Designing a helical minibinder for the RsbRD N-terminal domain

How does a small protein grip a surface where oily side chains sit among charged ones? Covering the hydrocarbon releases water favorably, but covering a charge is costly unless it finds a partner. That is the problem posed by the N-terminal domain of a bacterial RsbT co-antagonist protein, RsbRD, at a site made of helices and an acidic loop. All structures and changes in binding here come from computation, and none has been measured.

The target sequence: MIVTTRLVRLIETHAAPLTERLAGRLRTDPRTAAYRRLDDREIRSRTERVYRNLGLWLDQASDERVEAEYLQLGRERRRGGIPLSHVVAALLLTRRTLWEFVESEAAGDTALDLRQQLDLELLVVRFFDRAIYHTIRGYEAA

The starting 81-residue binder: SREEFEAVRRAGEARMEAALRLRRRRRGGVDTEEEREYQRRKRRRFERVAEELAGIYAATGDLALVADALSAFYILLRLNL

Predicted complex (target, then binder):
Amino acid sequence: MIVTTRLVRLIETHAAPLTERLAGRLRTDPRTAAYRRLDDREIRSRTERVYRNLGLWLDQASDERVEAEYLQLGRERRRGGIPLSHVVAALLLTRRTLWEFVESEAAGDTALDLRQQLDLELLVVRFFDRAIYHTIRGYEAA
Amino acid sequence: SREEFEAVRRAGEARMEAALRLRRRRRGGVDTEEEREYQRRKRRRFERVAEELAGIYAATGDLALVADALSAFYILLRLNL
């Protein structure tokens, strides 16, 4: 159901500045301190892919792709020696950065705008719940 | 009635204020300028939404629509504590 298309497009067109902000947070936040050891270019590429293609990732038709992507992420972070709590914190910061942008850039203050934002938030929660679950699965299996 | 609308509006505002207090507590209770600006934005958004809902209610009498919209406002706050 595409009730949040405007907000999704807004996020996607701002993927680069969102990525820059998240990358800075990952480097400085104590909960993700281990991310300083990771290749910055790879972190930025992965993050930007999420923001730039948000509508794709939120679509239930992408569920198998989400599973595969985050299983692989979990394996990679385990092999890289990144503590699991830092990996989860990074996913939570990815969502937080997105929500702060929506809060600051949300257009309109109508009942319809609230419904659209709520619909988006619920889709994003579902996506990150699955991303975290499969990241943990990949981490455990490595 | 107008009294019913005002009761629903007042309840929604109280829920918003409770959520904002919880947010402050979770962030250490210190009012940074960033946190004060966040709260001002939320209150302004609530006022604008409530004004629109008052107009809709005056035109339609649909109290359920008013309650649903204010509940959505509250849920958004709780998801982002």

The binder meets the target mainly through its second and third helices. Residues numbered up to 81 below are the binder's, and higher numbers are the target's. Each variant is built on and compared with the baseline, the best design so far.

1. With A72I, predicted binding improves. The alanine on the binder's third helix only grazes target L118, whereas isoleucine nestles against both L114 and L118. Covering these leucines probably outweighs the packing lost between binder I75 and L118 and between binder L76 and E121. This variant becomes the baseline.

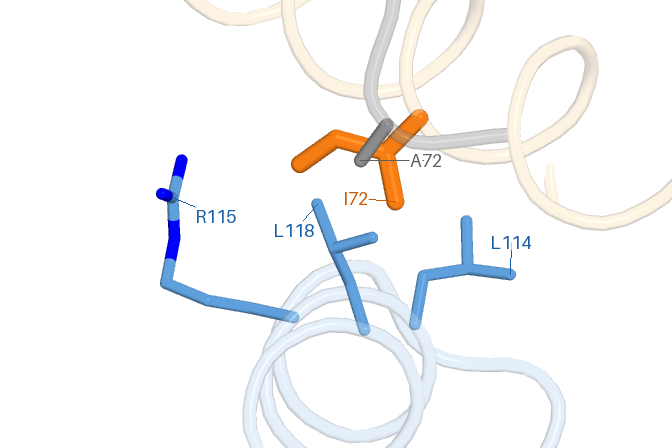
A72I beside target L114, R115 and L118, with the old side chain gray, the new one orange and target residues blue. Dashes in these pictures mark polar contacts in a single prediction; the text follows the consensus of the predictions, so the two can differ.

2. With E52T, the binder's modeled hold on the target loosens sharply. The second-helix glutamate rests against target T110 and hydrogen-bonds to the backbone of A111. Threonine merely brushes D109 and T110, perhaps because its short, branched side chain cannot place a polar group against the backbone. Binder R48 and F73 also lose packing.

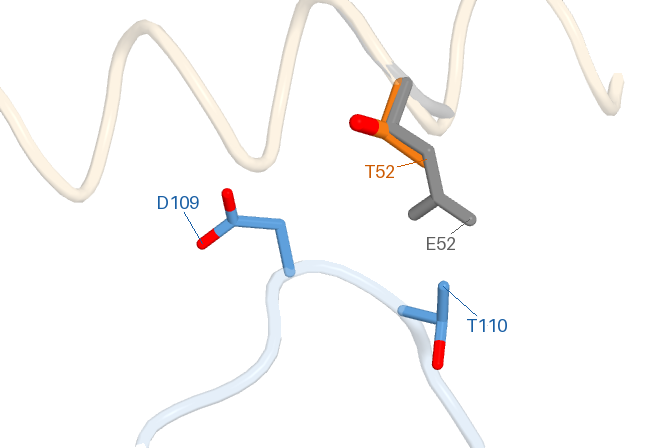
E52T near target D109 and T110, with the old binder laid onto the new pose.

3. The binder bearing L79V is predicted to underperform the baseline. Leucine, late in the third helix, lightly touches target W99, L118 and E121, while valine settles against E121 alone. Glancing contact with hydrophobic neighbors may be worth more than closer contact with an acid, and valine is also a poorer helix former.

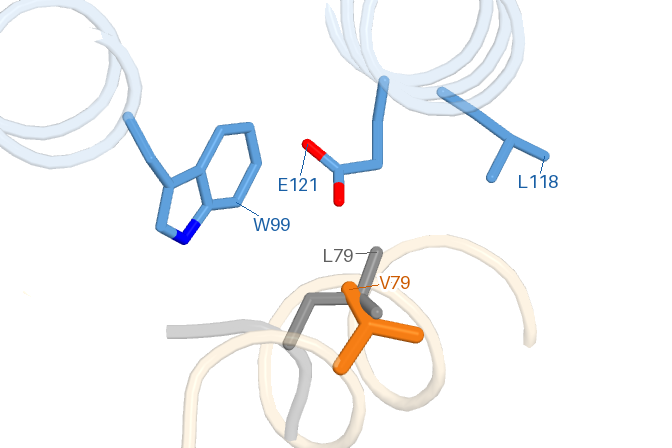
L79V with target W99, L118 and E121.

4. When F73M is modeled, the complex is destabilized. Both side chains lie against target L114 from the third helix, but a rigid ring may cover it better than flexible methionine. Binder R27 also comes near target R96, a potentially repulsive pairing.

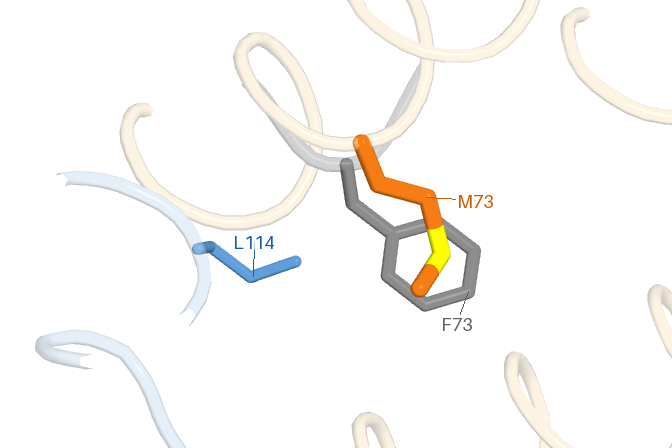
F73M next to target L114.

5. The Y38S+I72E variant is predicted to bind far more weakly than the baseline, and it cannot be placed reliably on the target. Binder Y38 had only skimmed E103, while I72 covered L114 and L118. Putting a carboxylate against those leucines is the likelier problem, although the two replacements are not tested separately.

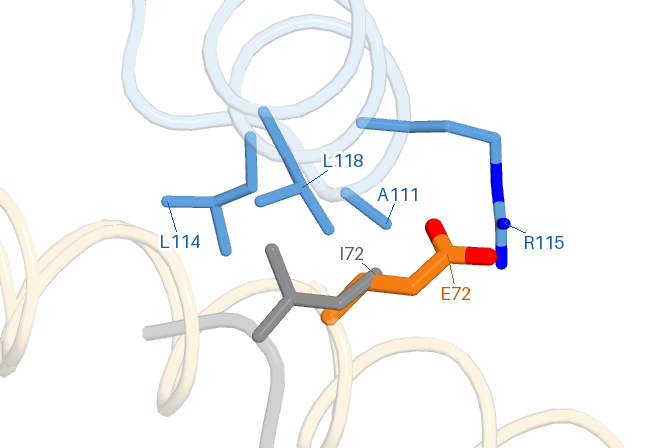
I72E near target A111, L114, R115 and L118, with the variant laid onto the earlier pose.

6. The change is E52T+A69L, and the computed hold is much looser, with no dependable binding geometry. Binder A69 sits on the third helix at the fringe of target A111 and L114, where leucine might crowd the interface. Since E52T already does badly alone, little can be concluded about A69L.

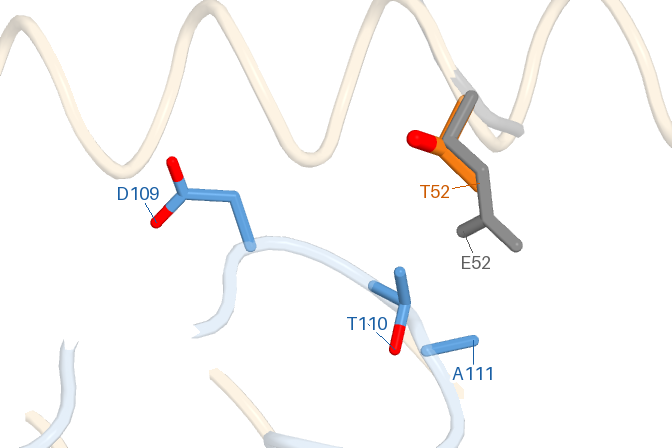
E52T near target D109, T110 and A111, with the variant laid onto the earlier pose.

7. With R45K, predicted binding weakens. From the second helix, arginine forms a salt bridge with target D109 and hydrogen-bonds to Q117 and the G108 backbone. Lysine keeps only the G108 bond, and new contacts from binder Y38 and N80 do not compensate. Arginine's broad guanidinium group seems to matter beyond its charge, since it can engage several partners at once.

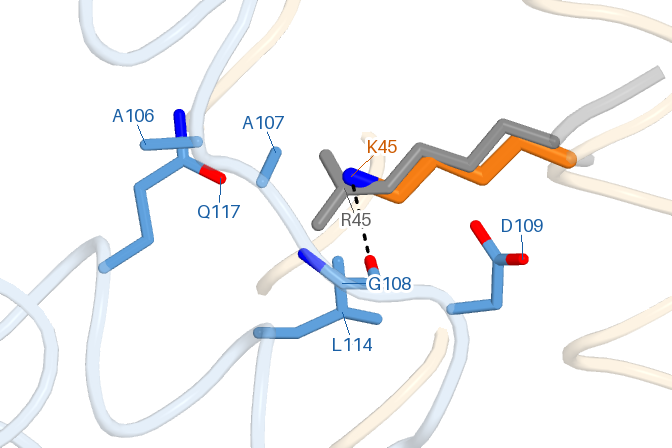
R45K among target G108, D109, L114 and Q117.

8. With L53A, the modeled hold loosens greatly. This second-helix leucine makes only faint contact with target A111, and alanine makes no lasting contact. Binder F73 also loses its packing against L114, suggesting that L53 supports the binder's own structure and so positions other side chains.

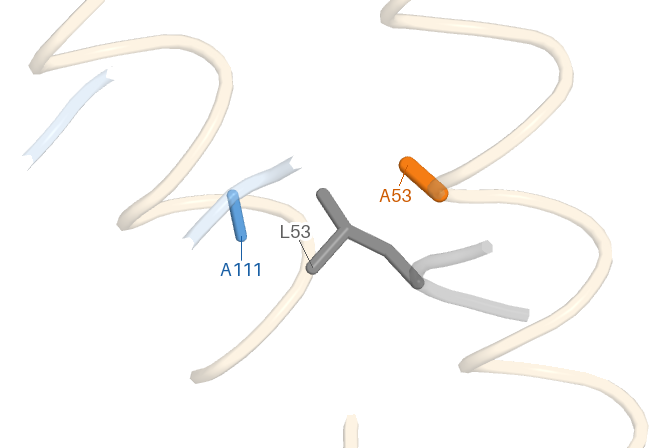
L53A near target A111.

9. The binder bearing Y38N is predicted to fall short of the baseline. Asparagine trades a light touch on target E103 for one on R96. Binder N80 gains contacts with R96 and W99, but K42 nears the like-charged R96, R45 loses its G108 bond, and E52 lets go of T110 and A111. The cost probably lies in this wider shift away from the loop.

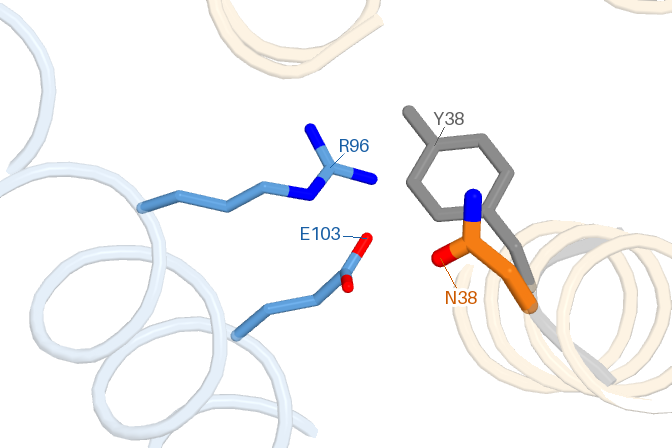
Y38N with target R96 and E103, the old binder laid onto the new pose.

10. When L76Y is modeled, the complex is severely destabilized, and its arrangement becomes uncertain. The third-helix leucine fits among target L114, Q117 and L118. Tyrosine's long ring and polar hydroxyl plausibly cannot be accommodated in that space.

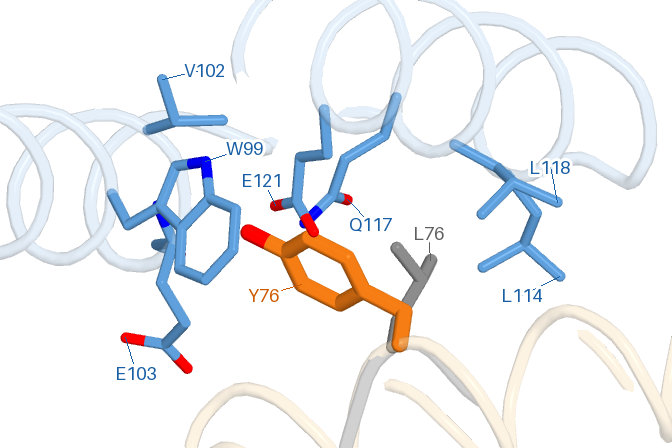
L76Y among target W99, L114, Q117, L118 and E121, with the variant laid onto the earlier pose.

11. For V49F+L81A, predicted binding is far weaker than the baseline's, and no trustworthy complex emerges. Binder V49 tucks against target D109 and L114 from the second helix, while the terminal L81 just reaches R96. A ring in valine's small space could push the proteins apart, but this pair does not isolate the cause.

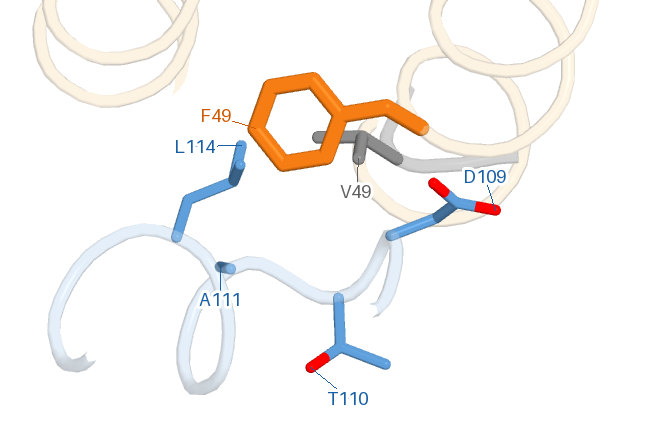
V49F beside target D109, T110, A111 and L114.

12. The change is R45E, and the computed hold is drastically looser. The model finds no convincing placement for the binder. Glutamate puts a negative charge where arginine paired with target D109, and it cannot donate hydrogen bonds to G108 or Q117, so repulsion likely compounds the lost bonds.

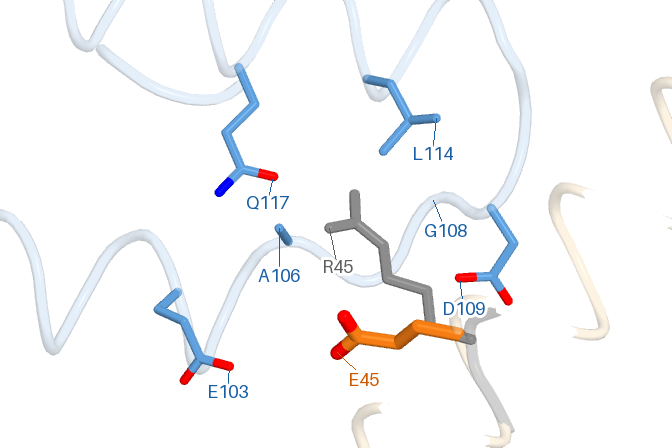
R45E near target G108, D109 and Q117, with the variant laid onto the earlier pose.

13. With L53H, predicted binding declines. Histidine presses more closely on target A111 than leucine does, but neighboring binder E52 loses its bond to the A111 backbone. The penalty is smaller than with alanine, consistent with a position that needs bulk and prefers it nonpolar.

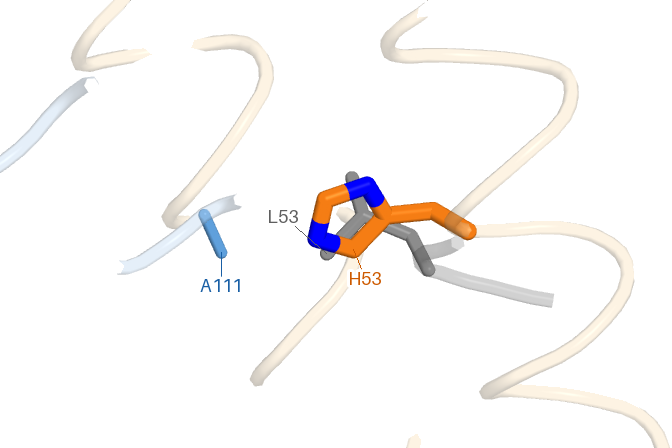
L53H beside target A111.

14. With K42R, the modeled hold slackens. Arginine keeps this second-helix position's salt bridge to target E103, adding packing and a hydrogen bond to its backbone, and binder Y38 bonds to E103 too. Binder R27 does approach target R96, but the contacts offer no clear explanation for the loss.

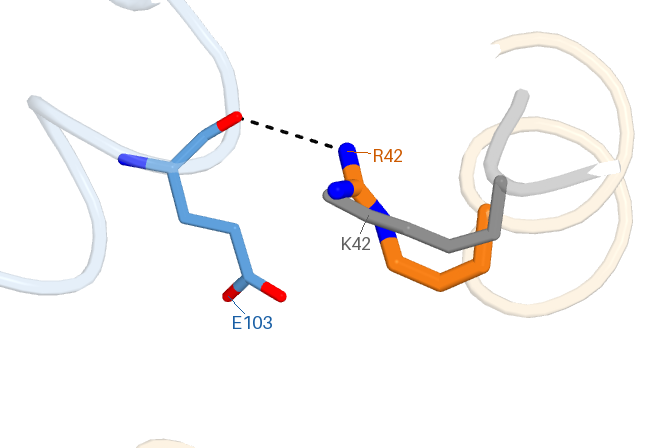
K42R with target E103.

15. The binder bearing E52N+L81A is predicted to outperform the baseline by a wide margin. Asparagine gives up glutamate's contacts with target T110 and A111 and hydrogen-bonds to the D109 backbone instead. The backbone of binder A81 bonds to R96, and A69 closes against A111. A neutral amide may suit the acidic loop while making a bond that threonine misses, though neither replacement can be credited alone. Both enter the baseline.

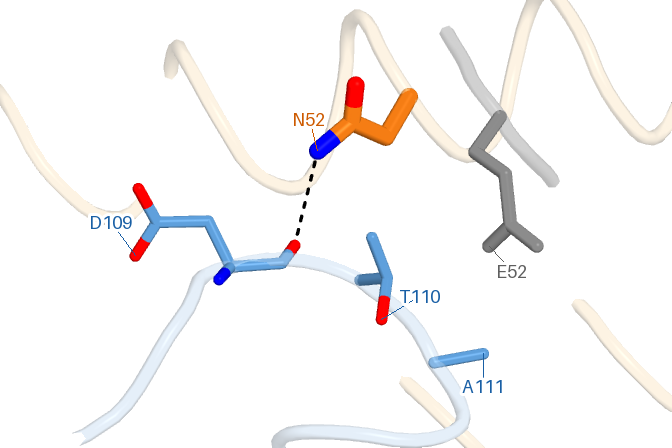
E52N beside target D109, T110 and A111.

16. When R45A+V49L is modeled, the complex is strongly destabilized, and the binder adopts a different pose. Both positions leave target D109: A45 now brushes L122 and V125, and L49 brushes R95 and V125. Losing arginine's polar network could explain the move, but the larger residue at 49 may contribute.

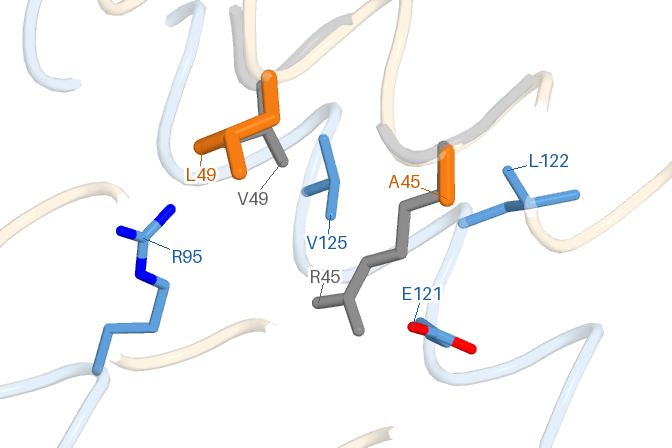
R45A+V49L near target R95, E121, L122 and V125, with the old binder laid onto the new pose.

17. For L65Y, predicted binding is much weaker than the baseline's. The third-helix leucine hardly reaches target A111, whereas tyrosine lies against it and hydrogen-bonds to its backbone. At the far end of the helix, binder A81 loses its bond to R96. The ring may tilt the helix, though the contacts alone scarcely account for so large a drop.

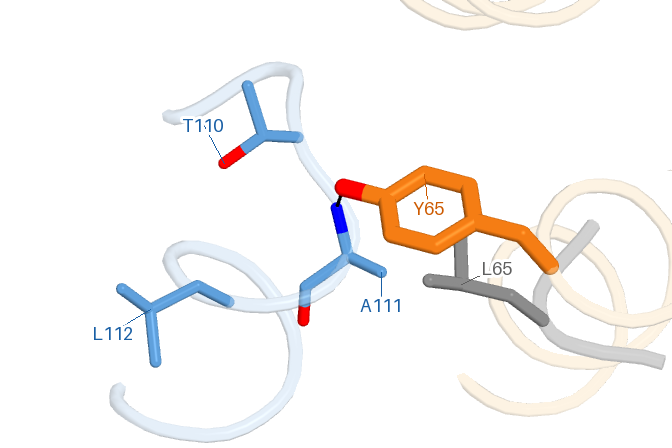
L65Y near target T110, A111 and L112.

18. The change is I75R, and the computed hold is tighter. Isoleucine on the third helix only skims target L118, while arginine lies against it, and binder N80 gains packing with W99. Arginine's long hydrocarbon stem may cover the leucine well enough to offset placing its charge near target R115. This replacement is kept.

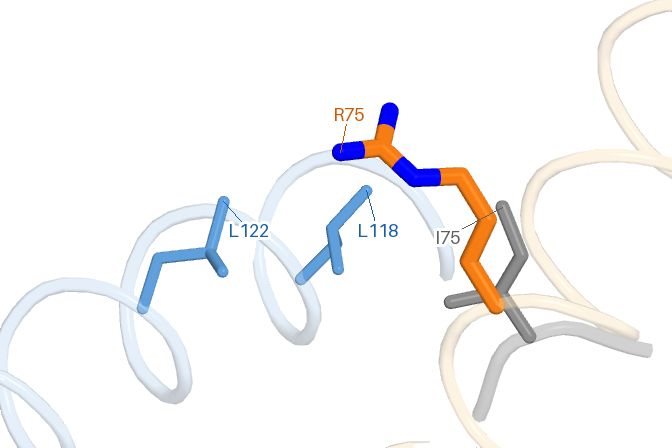
I75R with target L118 and L122.

The best design overall carries E52N+A72I+I75R+L81A. It is predicted to bind far better than the starting binder, with a confidently modeled interface.

Its sequence: SREEFEAVRRAGEARMEAALRLRRRRRGGVDTEEEREYQRRKRRRFERVAENLAGIYAATGDLALVADALSIFYRLLRLNA

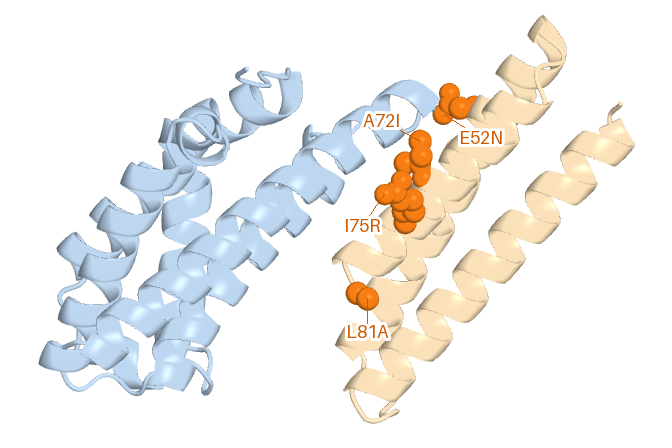
The final complex, with the target pale blue, the binder pale orange and side chains that differ from the start as orange spheres.

What does this target want? The predictions favor well-fitted hydrophobic cover for its L114 and L118, supplied by binder I72, F73 and L76, with compact V49 alongside and the stem of R75 at the edge. Binder L53, L65 and L79 do better as leucines than as any alternative tried, despite their light contact with the target.

For the target's polar features, the predictions favor arginine at binder position 45 to link G108, D109 and Q117, with R48 also pairing with D109, and lysine at 42 opposite E103. Asparagine at 52 and alanine at 81 are favored as a pair, bonding to the D109 backbone and to R96, respectively.

The models argue against acids at binder positions 45 and probably 72, threonine at 52, serine or asparagine in place of Y38 (serine tested only in a pair), and added aromatic bulk at 65, 76 and probably 49. Extra contacts alone are a poor guide: K42R, L53H and L65Y each gain some locally, yet all are predicted to weaken binding.